# Edits to a nanobody against an archaeal DUF4258 domain-containing protein

Target sequence: MEYILTRHAQERLDKCGLTIDQVILTIKKGAKIKQTDGFIAVHTYIRVAYVIREERCIIKTVMIQD

Starting nanobody, numbered sequentially along the chain: QVQLQESGGGLVQPGGSLRLSCAASGDIRSILVSGWYRQSPGKQRELVATINREGDLIHVYSVKGRFTISRENAKNAWYLQMNSLKPEDTGVYYCHARLSPNLESWGQGTQVTVSS

Here is the predicted structure of the unmutated complex.
Amino acid sequence: MEYILTRHAQERLDKCGLTIDQVILTIKKGAKIKQTDGFIAVHTYIRVAYVIREERCIIKTVMIQD
Amino acid sequence: QVQLQESGGGLVQPGGSLRLSCAASGDIRSILVSGWYRQSPGKQRELVATINREGDLIHVYSVKGRFTISRENAKNAWYLQMNSLKPEDTGVYYCHARLSPNLESWGQGTQVTVSS
């Protein structure tokens, strides 16, 4: 799978102290919540907002759940 | 322990291409994620691209369609093919390996300069 990391998501990932592996794992294994445009994947304490476009996964943002 | 060595940097005109190579040695079977970062003048080091064991690719949006990460397992190496280079791509490029959530290794960096 090819993933595209937006500038916003990159900044959020760094600020939250998350690794790329944790983000990809969340998308692959997490529960999916459908949004108007894309999905939120939830796995453990991590949430990832993403959308599929042209067979690419665009990572819109990352969040820590609390 | 993993040691990383970059090569392939240099001076190139806008629109040109370069191919960066990263050679890994040591405990290479422990590498979970292979990648490239860059540091432009006056900016923090930023991610460019990664490839994991499953072959999943991440590229940052600013290099989408221009840069491609690839891996050659037989040579314990990964590459960054950089096409359609822009002055904004100027910086020091570092290869990077993640072995665990708290353990990573960096190369020493190779300079890429895109200028007339």
């Amino acid at each position: 799978m090819e993933y595209i990391l937006t500038r916003h998501a990159q900044e959020r990932l760094d600020k939250c102290g998350l690794t790329i592996d944790q983000v990809i794992l969340t998308i692959k294994k997490g529960a999916k919540i459908k949004q108007t445009d894309g999905f939120i994947a939830v796995h453990t304490y991590i949430r990832v907002a993403y959308v599929i476009r042209e067979e690419r996964c665009i990572i819109k943002t990352v969040m820590i759940q609390d | 322990q993993v040691q990383l060595q970059e090569s392939g940097g240099g001076l190139v005109q806008p629109g040109g291409s370069l191919r960066l190579s990263c050679a890994a040695s040591g405990d290479i079977r422990s590498i979970l994620v292979s990648g490239w970062y860059r540091q432009s003048p006056g900016k923090q080091r930023e991610l460019v691209a990664t490839i994991n064991r499953e072959g999943d690719l991440i590229h940052v949006y600013s290099v989408k369609g221009r840069f491609t990460i690839s891996r050659e397992n037989a040579k314990n190496a990964w590459y960054l093919q950089m096409n359609s280079l822009k002055p904004e791509d100027t910086g020091v490029y570092y290869c990077h390996a993640r072995l665990s959530p708290n353990l990573e290794s960096w190369g020493q960096g190779t300079q890429v300069t895109v200028s007339s």

All structures and changes in binding are computed rather than measured.

## Round 1: L57Y+I58A+H59A

In the binder's CDR2, L57 and H59 pair with the target's N-terminal backbone and contact its E2, while I58 rests against target Y3, I20 and I24. The variant is predicted to bind far more loosely than the template, the best design so far. Backbone pairing survives and Y57 hydrogen-bonds to target E2, but A59 loses that bond and A58 no longer reaches target I24. Reduced hydrophobic packing may contribute.

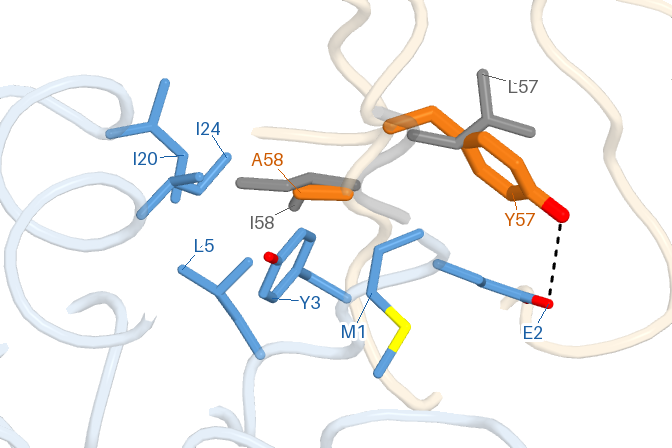
L57Y and I58A near target E2, Y3, I20 and I24, with old side chains gray, new ones orange and target residues blue. Only one of the repeated predictions is pictured each time, with dashes for its possible hydrogen bonds; some don't hold up in repeat predictions, and the text doesn't count them.

## Round 2: V33S+D56W+L57I

Binder V33 grazes target D21. D56, beside the backbone-paired L57, hydrogen-bonds to the target's M1 backbone, touches its Y3 and forms a salt bridge with its K28. These edits produce much weaker predicted binding. No reliable pose emerges, though tryptophan could not preserve the salt bridge.

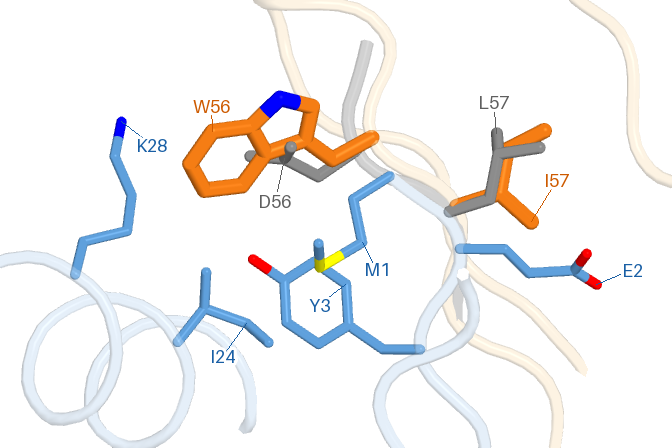
D56W and L57I near target M1, E2, Y3 and K28.

## Round 3: L32Y+D56Y+L57E

Binder L32 brushes target D21, while D56 and L57 hold the target's N-terminus. With these edits in place, predicted binding falls sharply. The complex is too uncertain to interpret, but removing the acid near target K28 and adding one near target E2 could both be unfavorable.

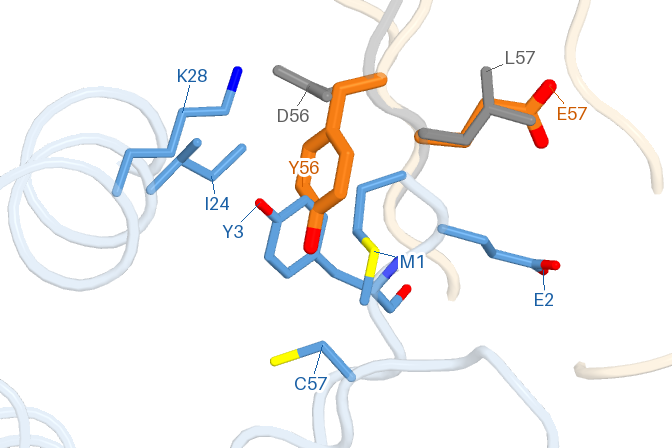
D56Y and L57E, laid onto the template's pose, near target M1, E2, Y3 and K28.

## Round 4: V33I+R98W+P101V

Binder V33 skims target D21; in CDR3, R98 lies against target T19 and P101 just reaches it. Of the two designs, the template is predicted to bind far better. I33 and W98 pack against target D21 and T19 respectively, and V101 makes no lasting contact. These modest changes do not explain the loss.

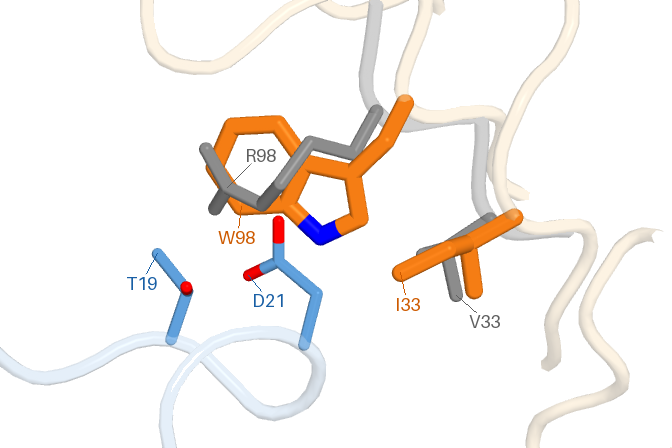
R98W and V33I near target T19 and D21.

## Round 5: V33I+L57R+H59W

Binder V33 borders target D21, L57 touches target E2, and H59 hydrogen-bonds to that glutamate. Introducing these edits lowers predicted affinity. Backbone pairing persists, I33 meets target D21, and W59 lies against target E2 and I4. Neither R57 nor W59 bonds to the glutamate, which may leave it poorly satisfied.

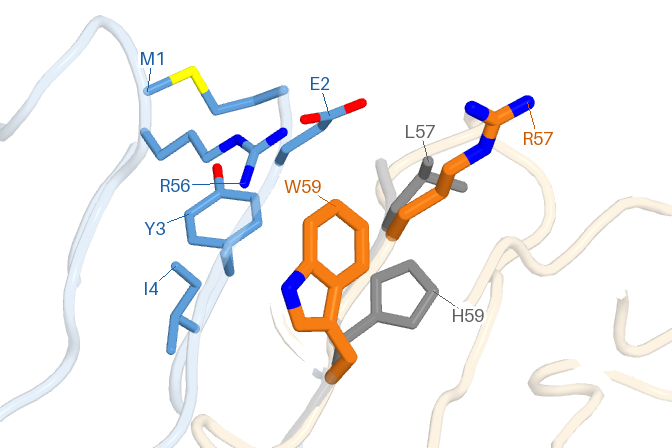
H59W and L57R near target E2, Y3 and I4.

## Round 6: T50A+H59P+R98I

Binder T50 grazes target I20, H59 pairs with the backbone of target Y3 and L5, and R98 touches target T19. The variant is predicted to bind far more loosely than the template. It has no dependable pose. Proline lacks an amide hydrogen and plausibly disrupts strand pairing, although it is not tested alone.

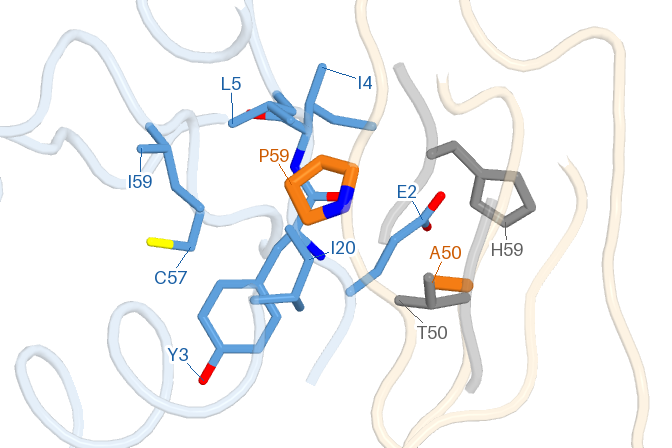
H59P and T50A, laid onto the template's pose, near target Y3, L5 and I20.

## Round 7: L32P+D56E+L57P

Binder L32 sits at the edge of target D21, while D56 and L57 both hydrogen-bond to the target's M1 backbone. The computed result is weaker binding. E56 keeps the salt bridge with target K28 and P57 still pairs with target Y3, but both release M1, probably fraying the end of the paired strands.

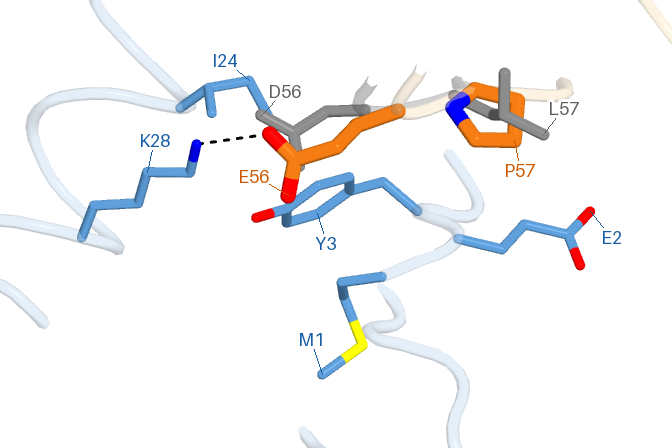
D56E and L57P near target M1, Y3 and K28.

## Round 8: L32R+D56Y+L57Y

Binder L32 lightly touches target D21, D56 bridges to target K28, and L57 pairs with target M1 and Y3. With these edits in place, predicted binding drops steeply. The pose is unresolved, as in both earlier variants with an aromatic residue at 56, suggesting that a ring is a poor substitute for this aspartate.

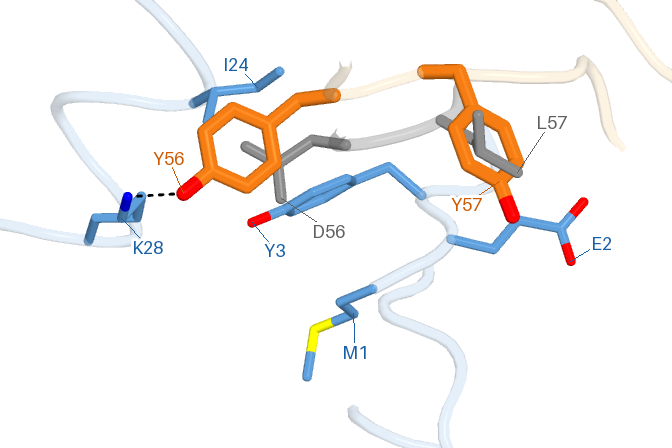
D56Y and L57Y near target M1, E2, Y3 and K28.

## Round 9: T50W+E54D+I58L

Binder T50 and E54 make marginal contact with target I20 and K28 respectively, and I58 sits against target Y3, I20 and I24. Of the two designs, the variant is the better predicted binder, and it becomes the template. W50 covers target I20, D21 and I24, L58 trades target I24 for L5, and D54 remains marginal. Fuller hydrophobic packing may be responsible, outweighing the loss of binder H59's hydrogen bond to target E2.

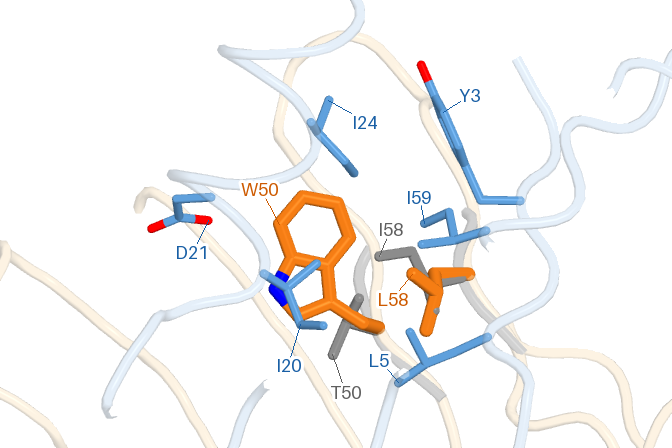
I58L and T50W near target Y3, L5, I20, D21 and I24.

## Round 10: L57R

Binder L57 pairs with the backbone of target M1 and Y3 and leans on target E2. Introducing L57R raises predicted affinity, and the edit is carried forward. Arginine keeps these contacts and adds a salt bridge with E2, absent in round 5. A polar side chain probably suits this acidic neighbor better than leucine does.

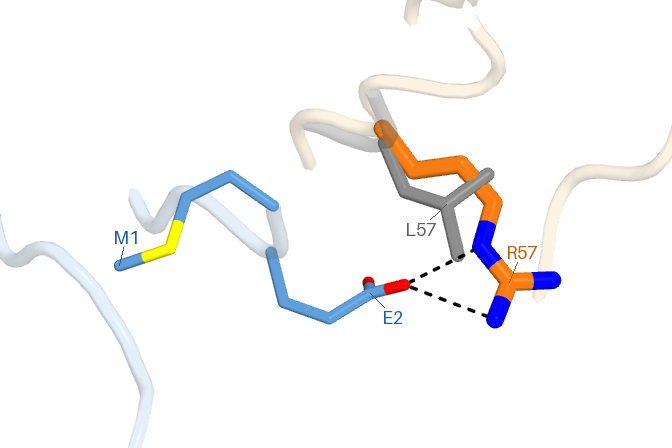
L57R near target M1 and E2.

## Round 11: L32I

Binder L32 has no persistent target contact in the current template. L32I is predicted to be about indistinguishable from the template and is not kept. Isoleucine only brushes target D21, apparently too lightly to matter.

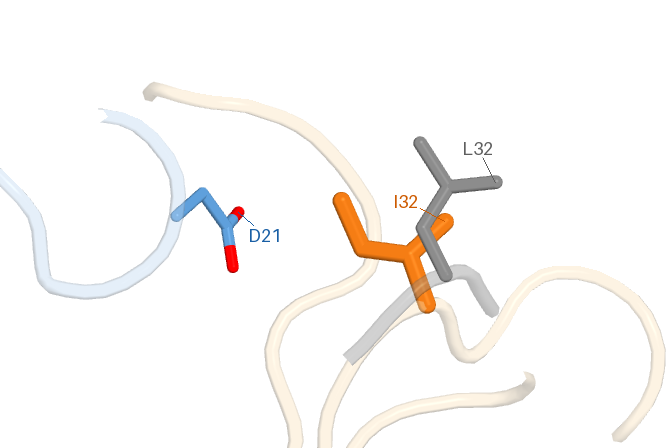
L32I near target D21.

## Round 12: V33T+W50T+L103R

Binder V33 grazes target D21, W50 covers target I20, D21 and I24, and L103 has no stable contact. These edits produce tighter predicted binding, and the variant becomes the template. T33 hydrogen-bonds to target D21, T50 touches only target I20, and R103 stays uninvolved. Binder D54 gains a salt bridge with target K28, while R98 loses one with D21. The new hydroxyl plausibly suits the aspartate, though no edit is isolated, and tryptophan at 50 proves dispensable.

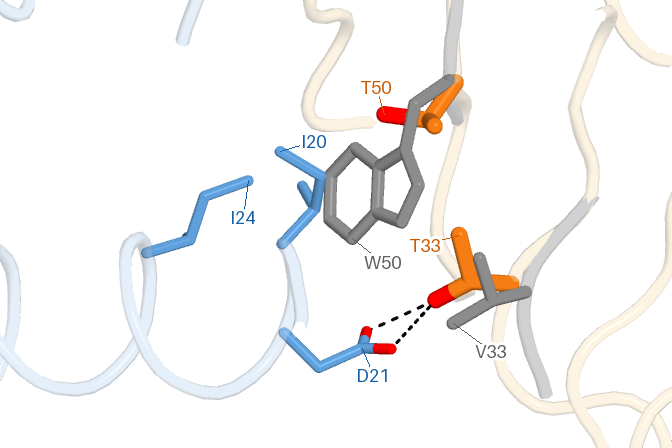
W50T and V33T near target I20, D21 and I24.

## Round 13: N52L+D56K+R98S

Binder N52 skims target D21 and I24, D56 engages target M1, Y3, I24 and K28, and R98 touches target T19. With these edits in place, predicted binding falls. L52 packs against target Y3 and I24 and binder R53 bridges to target D21, but K56 retains only Y3 and S98 disengages. Binder T33, R57 and L58 also lose their holds on target D21, M1 and L5 respectively. Charge reversal near target K28 may unsettle the loop.

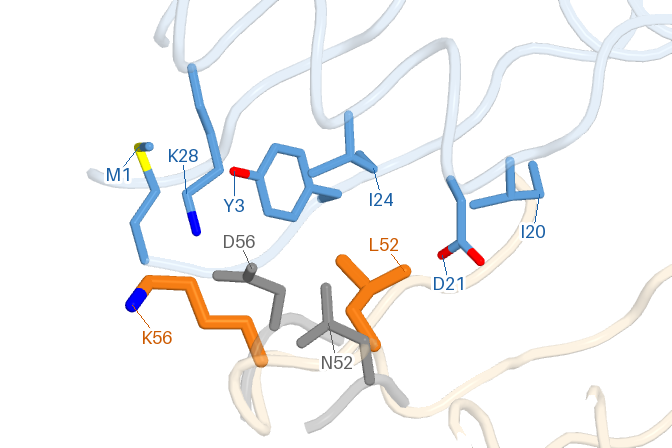
D56K and N52L near target M1, Y3, I24 and K28.

## Round 14: D54E

Binder D54 forms a salt bridge with target K28. Neither design is predicted to bind appreciably better, so the template stays. E54 hardly reaches the lysine, suggesting that this bridge contributes little.

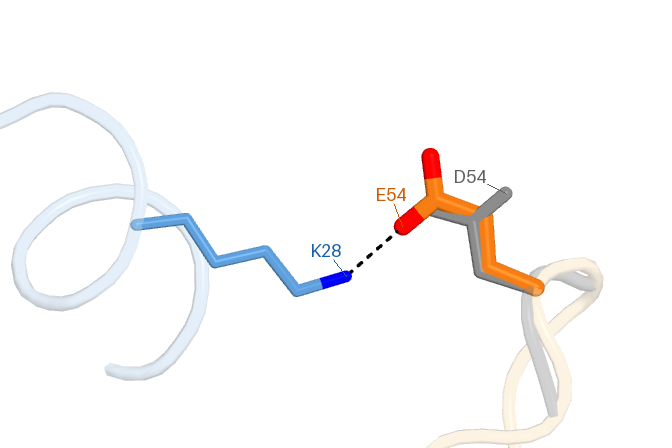
D54E near target K28.

## Round 15: D56E+R57V+R98E

Binder D56 and R57 hold the target's M1 backbone and bridge to its K28 and E2 respectively, while R98 touches target T19. Introducing these edits greatly lowers predicted affinity. E56 keeps its bridge and binder H59 regains its bond to E2, but the M1 hydrogen bonds and R57's bridge disappear. E98 also brings negative charge close to target D21, probably compounding the loss.

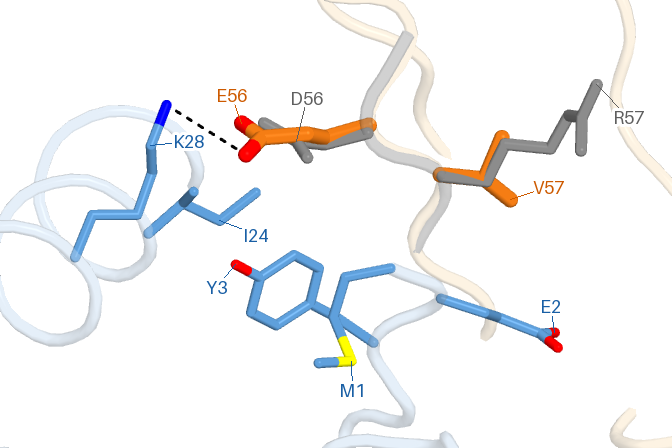
D56E and R57V near target M1, E2, Y3 and K28.

## Round 16: D54T

Binder D54 pairs its charge with target K28. D54T is predicted to bind about as tightly as the template and is not adopted. Threonine hydrogen-bonds to the lysine, while binder R98 shifts from target T19 to a salt bridge with target D21. Charge at 54 appears optional.

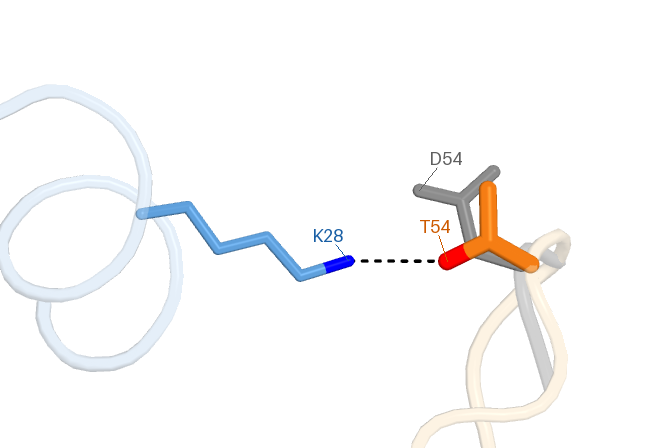
D54T near target K28.

## Round 17: T33P

Binder T33 hydrogen-bonds to target D21. T33P produces weaker predicted binding. Proline touches the aspartate without bonding to it, and binder V60 and R98 lose contact with target L5 and T19 respectively. The hydroxyl probably matters, although proline may also distort CDR1.

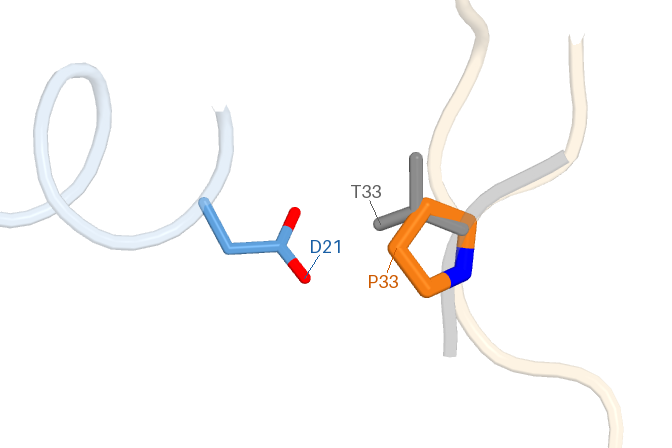
T33P near target D21.

## Round 18: D54E+D56H+R57K

Binder D54 and D56 bridge to target K28, R57 bridges to target E2, and both D56 and R57 bond to the target's M1 backbone. With these edits in place, predicted binding declines. E54 keeps its bridge and binder H59 bonds to E2, but H56 merely rests against target Y3 and K28, and K57 pairs only with Y3. Release of M1 is again a plausible cause.

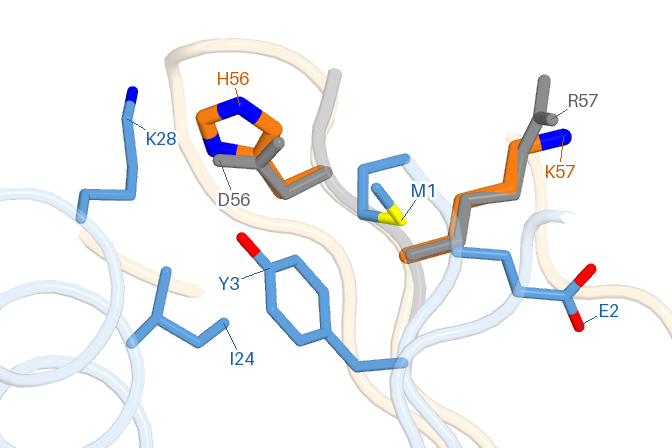
D56H and R57K near target M1, E2, Y3 and K28.

## Round 19: R57N

Binder R57 pairs with target M1 and Y3 and forms a salt bridge with target E2. Neither design is clearly the better predicted binder, so the template stands. N57 preserves the backbone bonds and touches E2 without a bridge, suggesting that the gain in round 10 reflects polarity more than charge.

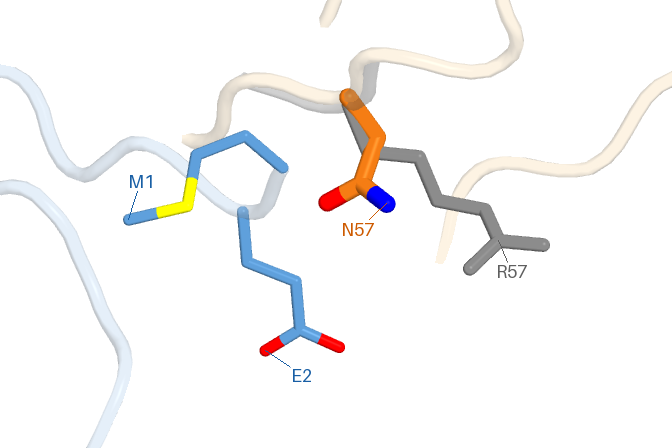
R57N near target M1 and E2.

## What the predictions favor

The best design, from round 12, carries V33T+E54D+L57R+I58L+L103R. Its interface is confidently modelled, and it is predicted to bind far better than the starting nanobody.

Final sequence: QVQLQESGGGLVQPGGSLRLSCAASGDIRSILTSGWYRQSPGKQRELVATINRDGDRLHVYSVKGRFTISRENAKNAWYLQMNSLKPEDTGVYYCHARLSPNRESWGQGTQVTVSS

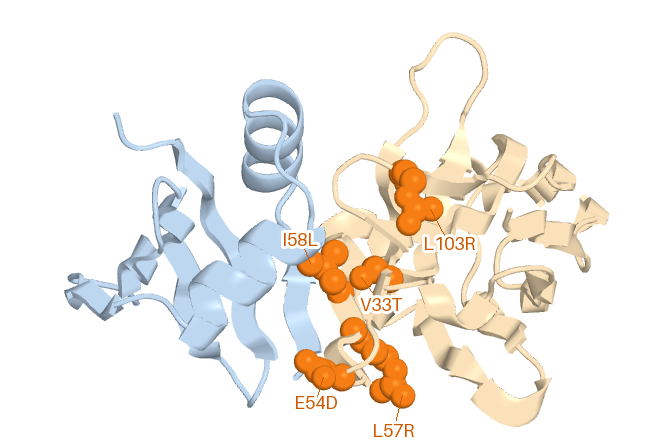
The final complex, with the target pale blue, the binder pale orange and side chains that differ from the start as orange spheres.

The predictions favor a binder whose residues 57, 59 and 61 pair with the target backbone at M1, Y3 and L5. Aspartate is preferred at binder 56, where it reaches both target M1 and K28; every replacement fares worse, though always alongside other edits. Binder 57 suits arginine or asparagine beside target E2, 58 suits leucine against target Y3, L5 and I20, and 33 suits threonine as a hydrogen-bond donor to target D21. Binder 54 accepts aspartate, glutamate or threonine, and 50 needs no bulky side chain.

The unedited framework completes the modelled interface: binder E46 bridges to target R7, L47 contacts target Q10 and I20, V60 meets target L5, and Y61 and K64 lie against target I4. Arginine at binder 98, against target T19, appears worth retaining.

The predictions disfavor proline at binder 33 and, on the evidence of combined edits, proline in the pairing strand, aromatic or basic residues at 56, alanine at 58, and acids facing target E2 or D21.